# Reading a minibinder's interface with the ferric uptake regulation protein

A tyrosine stands out from a helix of our target, the ferric uptake regulation protein of Alcaligenaceae, offering a ring to pack against and a hydroxyl for hydrogen bonding. Around it lie a largely nonpolar patch and several charged side chains. Facing them is a helical minibinder of 87 residues.

Target sequence: MVLTKPVLSTQEFLQQAEEISESRGKRMTPIRKQVLAIIATDERCMKAYEILEAMQKDFPSSKPATVYRALEFLETEGFIHRLDALNGWTACNDLDIHGHDHNLLIVCTQCGLVAEVDAPDVSHKLQALISQTGFKQNSAQTEIRATCLKCNQQDNSN

Starting binder: PLPPPSDEQMRELMAAMDALRGEERRGGLSPEEAAAFRMFLEGDEEDEEEVLRALLRAARSSSDKHRRFFFYLYMYRYMMLRQRQQQ

Every structure and every change in binding here is predicted by computation, not observed in an experiment.

The tyrosine is the target's Tyr68. The binder's first helix runs past it, reaching from target Tyr49 and Pro64 to Glu72, Glu75 and Arg82, while its second helix meets Tyr68, Arg69 and Glu72. Each trial makes a mutation in the baseline, the best design so far, and is judged against it.

## 1. L41K

Leu41, in the binder's second helix, rests against target Tyr68 and shares a backbone hydrogen bond with Arg69. True or false: L41K weakens predicted binding.

Result: True, and by a wide margin. The model can no longer place the binder with confidence, so there are no new contacts to inspect. A charged amine is probably costly where leucine lay against an aromatic ring. Leu41 stays.

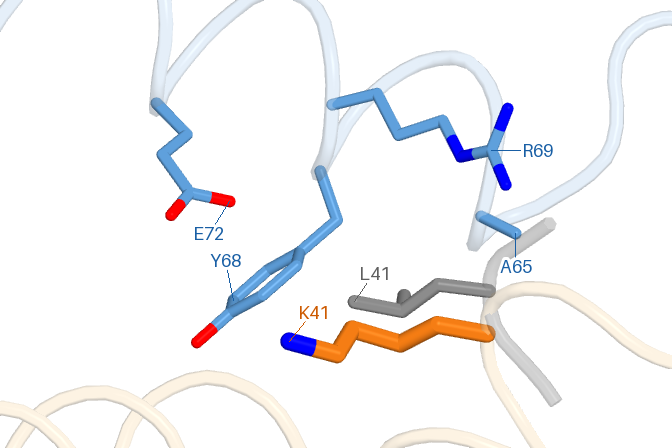
L41K beside target Ala65, Tyr68, Arg69 and Glu72, with the old side chain in gray, the new one in orange and the target's residues in blue. Each close-up shows one of several predicted models, with close polar atoms joined by dashes; a bond that most other predictions lack is treated as absent in the text.

## 2. S6T

Ser6 lies in a loop near the binder's start and has no lasting contact with the target. Should we expect the S6T variant to bind worse than the baseline?

Result: No, it should bind about as well. Threonine does not engage the target either, so its extra methyl group presumably has little to act on. The baseline keeps Ser6.

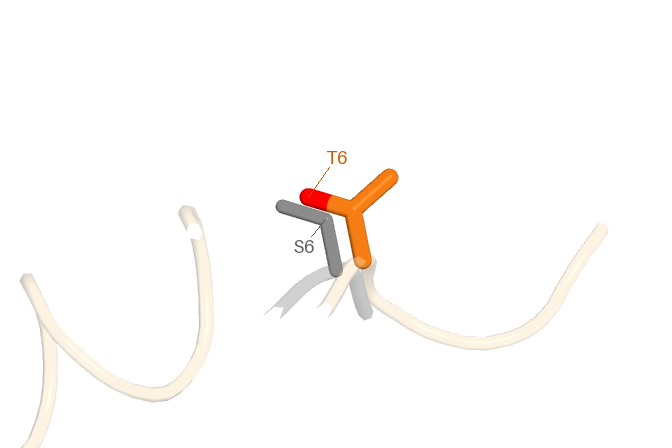
S6T, with no target residue near enough to be drawn.

## 3. R25K

Arg25, in the binder's first helix, forms a salt bridge with target Glu75. After R25K, how well does the design bind?

Result: Better than before, the model predicts. Lysine makes the same salt bridge, so the contacts do not explain the gain. Its smaller charged group may simply fit this spot more easily. R25K joins the baseline.

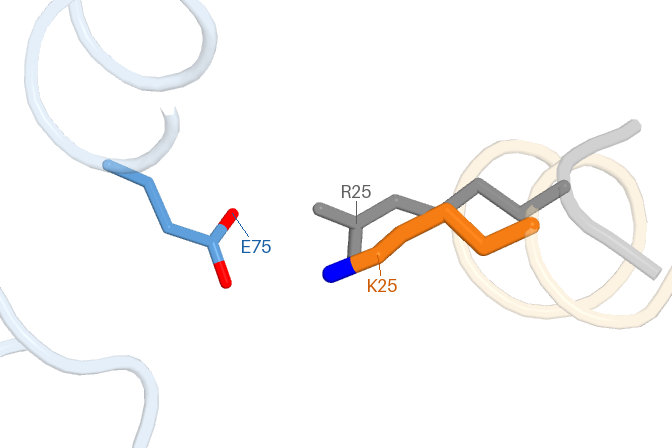
R25K beside target Glu75.

## 4. R38E

From the binder's second helix, Arg38 makes a salt bridge to target Glu72. Does R38E disrupt association with the target?

Result: Yes, predicted association suffers severely, and no reliable bound arrangement emerges. The likely cause is the charge reversal, which replaces an attractive pair with two carboxylates that repel each other. Arg38 is retained.

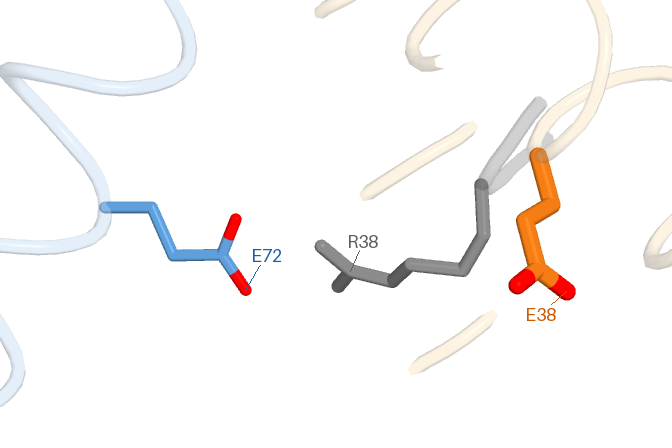
R38E beside target Glu72.

## 5. M17W

The binder's Met17, in the first helix, nestles against target Pro64 and Tyr68. True or false: M17W makes this a weaker binder.

Result: True, it is predicted to be much weaker, and its position on the target becomes uncertain. Both residues are hydrophobic, but methionine is slender and flexible, whereas tryptophan's rigid double ring probably cannot fit the same space. Met17 stays.

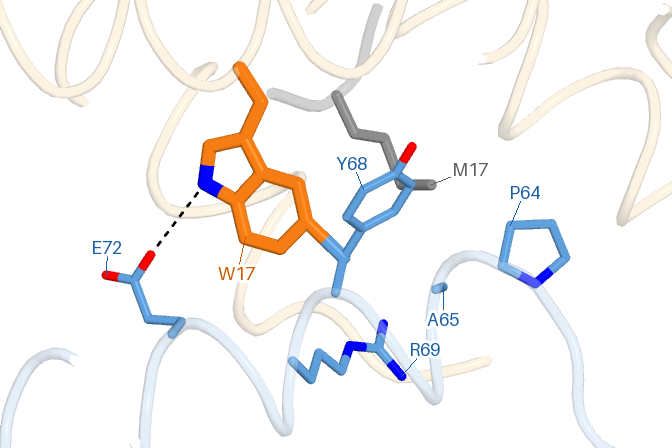
M17W among target Pro64, Ala65, Tyr68, Arg69 and Glu72.

## 6. L41T

In the present baseline, binder Leu41 lies against target Ala65, Tyr68 and Arg69 and keeps the backbone hydrogen bond with Arg69. Would the L41T variant be expected to bind worse?

Result: Yes, far worse in the prediction, with no dependable model of the complex. Threonine is shorter, more polar and less suited to a helix. Taken with the lysine trial, this suggests that the position needs a nonpolar side chain with leucine's reach. Leu41 remains.

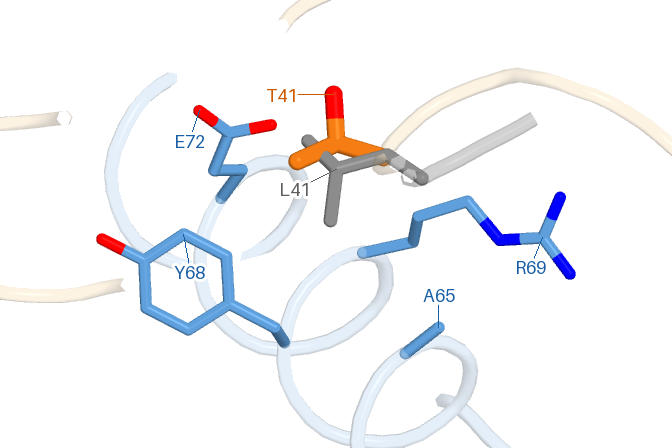
L41T beside target Ala65, Tyr68, Arg69 and Glu72.

## 7. R21K

Arg21, in the binder's first helix, leans on target Tyr68 and Glu72 and forms salt bridges with Glu72 and Glu75. How well does the binder hold on after R21K?

Result: Less well than before, by prediction. Lysine still touches and pairs with Glu72, but loses both Tyr68 and Glu75. Positive charge alone seems insufficient here, since arginine's broad, flat end can also lie against a ring and span neighboring acids. The baseline keeps Arg21.

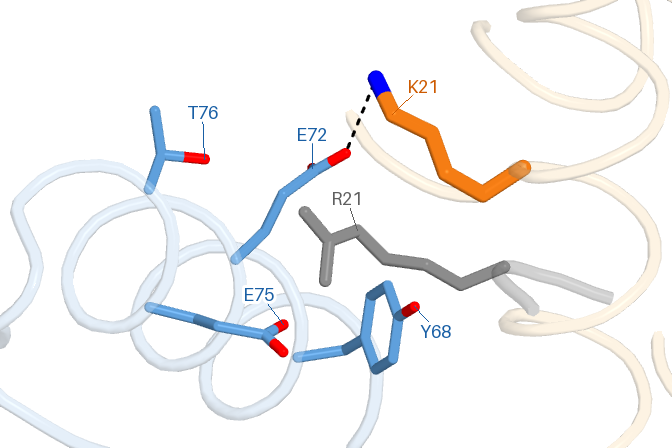
R21K with target Tyr68, Glu72, Glu75 and Thr76.

## 8. D18E

The binder's Asp18, also in the first helix, hydrogen bonds to target Tyr68 and forms a salt bridge with Arg82 on a nearby strand. Does D18E interfere with association?

Result: Yes, computed association falls sharply, and the binder finds no convincing placement. The charge is unchanged, so length is the likely problem: an extra methylene may carry the carboxylate past the point where it can serve both partners. Asp18 stays.

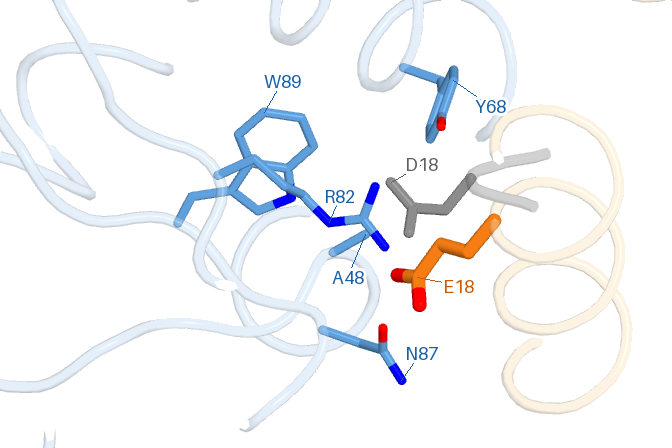
D18E among target Ala48, Tyr68, Arg82, Asn87 and Trp89.

## 9. F40A

Phe40, in the binder's second helix, only grazes target Ala65. True or false: F40A lowers predicted affinity.

Result: True, and the drop is large, leaving no trustworthy bound structure. So faint a contact does not account for this. The ring may instead support the binder's own fold, holding its helices in position for the target. Phe40 is retained.

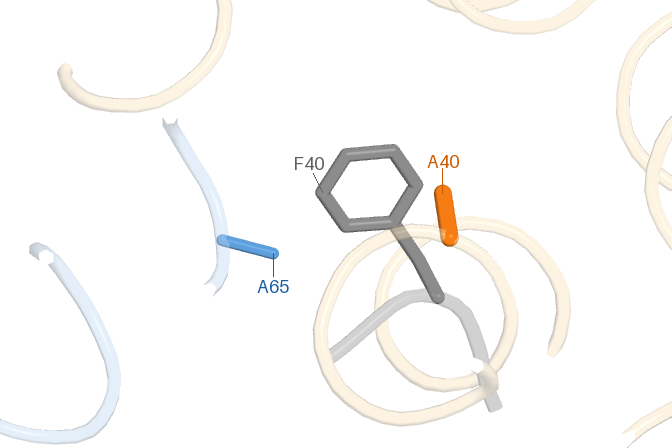
F40A beside target Ala65.

## 10. R21W

Return to binder Arg21, with its packing against target Tyr68 and Glu72 and its salt bridges to Glu72 and Glu75. Should the R21W variant bind worse than the baseline?

Result: No, it is expected to bind about equally well. Tryptophan gives up the salt bridges but stays against Tyr68 and reaches target Arg82 and Trp89. Elsewhere, binder Met14 gains contact with Tyr68, and binder Asp18 adds a backbone hydrogen bond with it and touches target Asn87. Binder Leu41 stops packing against Tyr68 and Arg69, and binder Asp7 is no longer near the like charge of target Glu53.

New packing plausibly offsets the lost charge pairs. Notice that arginine and tryptophan both have flat groups and both touch Tyr68, which lysine does not. With no clear gain, Arg21 stays.

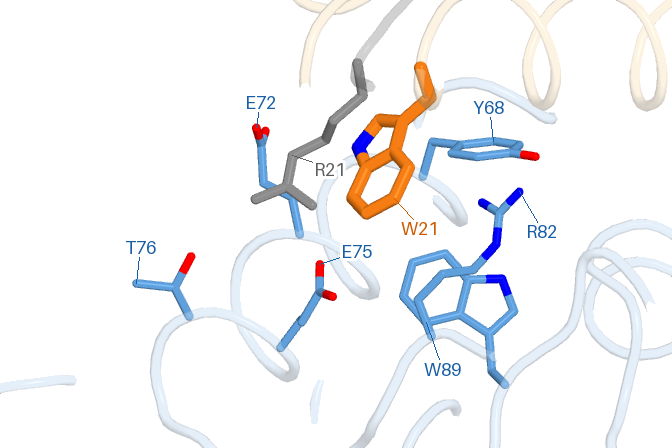
R21W among target Tyr68, Glu72, Glu75, Thr76, Arg82 and Trp89.

## 11. M10I

Early in the binder's first helix, Met10 sits against target Pro64. After M10I, how does binding compare?

Result: It is predicted to improve. Isoleucine lightly brushes target Tyr49, Leu52 and Pro64, while binder Leu41 loses its packing against target Arg69. These contacts offer no clear explanation, though a compact, branched side chain may settle beside this nonpolar patch with less loss of freedom than methionine. M10I is carried forward alongside R25K.

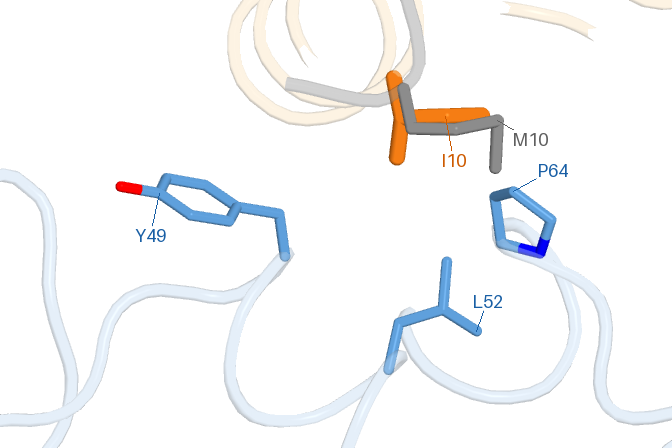
M10I beside target Tyr49, Leu52 and Pro64.

## 12. D18E

With Ile10 in the baseline, binder Asp18 both touches and hydrogen bonds to target Tyr68, and still pairs with Arg82. In this setting, does D18E disrupt association?

Result: Yes, predicted association is again much poorer. This time there is a structure to examine: glutamate touches Tyr68 and Arg82 and keeps the salt bridge, but the hydrogen bond to Tyr68 is gone. That supports the inference that aspartate's shorter reach is what satisfies both partners. Asp18 remains.

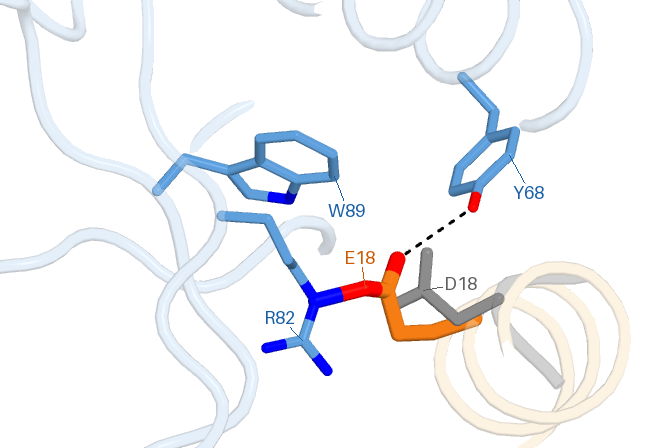
D18E beside target Tyr68, Arg82 and Trp89.

## 13. G22Q

Gly22, in the binder's first helix, makes no consistent contact with the target. True or false: G22Q weakens the modelled binding.

Result: False, predicted binding becomes far stronger. Glutamine reaches across to lie against target Arg82. Along the same helix, binder Ile10 now packs against target Tyr49, binder Met14 against target Leu52, and binder Met17 against target Ala65. Binder Asp7 also ceases to lie near target Glu53.

Glycine favors helices poorly, so glutamine may both add a contact and steady the helix that carries most of the interface. This trial cannot separate those effects. G22Q enters the baseline.

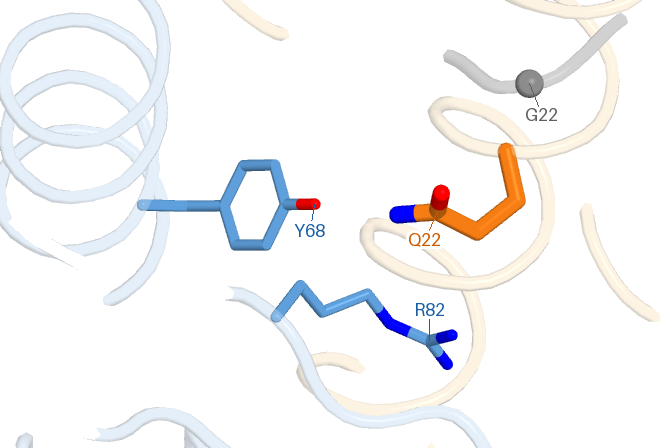
G22Q beside target Tyr68 and Arg82.

## 14. I10L

The binder's Ile10 now rests on target Tyr49 and Pro64. Would you expect the I10L variant to bind worse than the baseline?

Result: No, predicted binding is about the same. Leucine keeps the contact with Tyr49 and loses the one with Pro64. The patch apparently accepts either branched hydrophobic residue, and Ile10 stays.

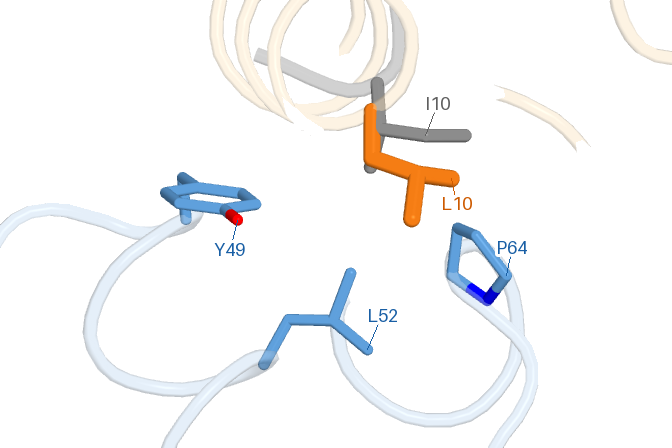
I10L beside target Tyr49, Leu52 and Pro64.

## 15. E24M

Glu24, in the binder's first helix, lies close to another negative charge, target Glu72. After E24M, how well does the design bind?

Result: Far less well, according to the prediction. Methionine makes no stable contact with the target, and binder Arg21 and Arg38 both lose their salt bridges to Glu72. Binder Met17 also leaves target Ala65, although binder Met14 gains target Val67.

Perhaps Glu24 helps hold the two arginines in position, a service worth more than its repulsion costs. An apparently unfavorable charge must be read together with its neighbors. Glu24 is retained.

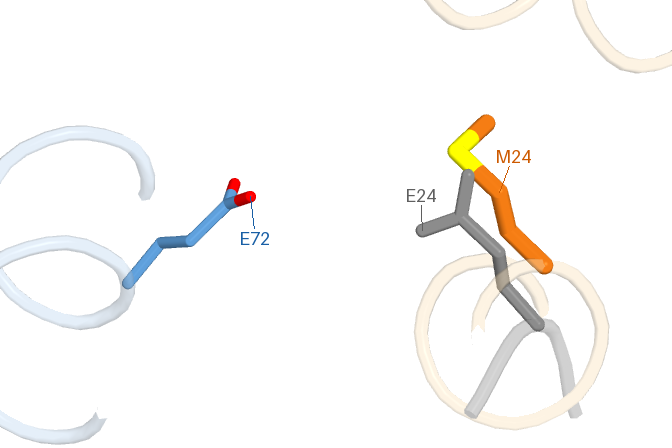
E24M beside target Glu72.

## What this target wants from a binder

The best design is the one from trial 13. It carries M10I/G22Q/R25K and is predicted to bind far better than the start, with a confidently modelled interface.

Final binder: PLPPPSDEQIRELMAAMDALRQEEKRGGLSPEEAAAFRMFLEGDEEDEEEVLRALLRAARSSSDKHRRFFFYLYMYRYMMLRQRQQQ

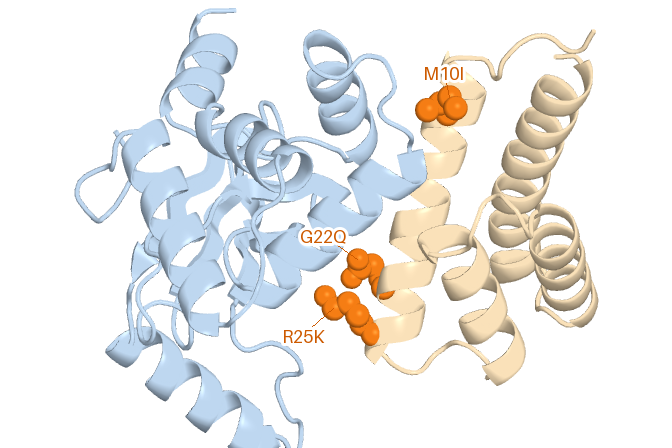
The final complex, with the target in pale blue, the binder in pale orange and the side chains changed by M10I/G22Q/R25K as orange spheres.

The predictions favor moderately sized nonpolar side chains over the target's Tyr49, Pro64, Ala65 and Tyr68. On the binder, that means isoleucine or leucine at position 10, methionine at 17 and leucine at 41, with Phe40 probably supporting the fold. Binder Arg11, Leu13, Met14 and Tyr76 also cover this surface, and Glu45 pairs with target Lys63, but none of these is tested by mutation.

On the polar side, they favor a short aspartate at binder position 18 to link target Tyr68 and Arg82, and glutamine over glycine at 22. The target's Glu72 and Glu75 are well met by binder Arg21, Lys25 and Arg38, with Glu24 kept nearby. Tryptophan at 21 is a comparable alternative that relies on packing.

The predictions argue against lysine or threonine at binder position 41, a bulky ring at 17, a longer acid at 18, lysine at 21 and a negative charge at 38. They also discourage trimming Phe40 to alanine or replacing Glu24 with methionine, because a residue can matter even when its own contact with the target looks slight or unfavorable.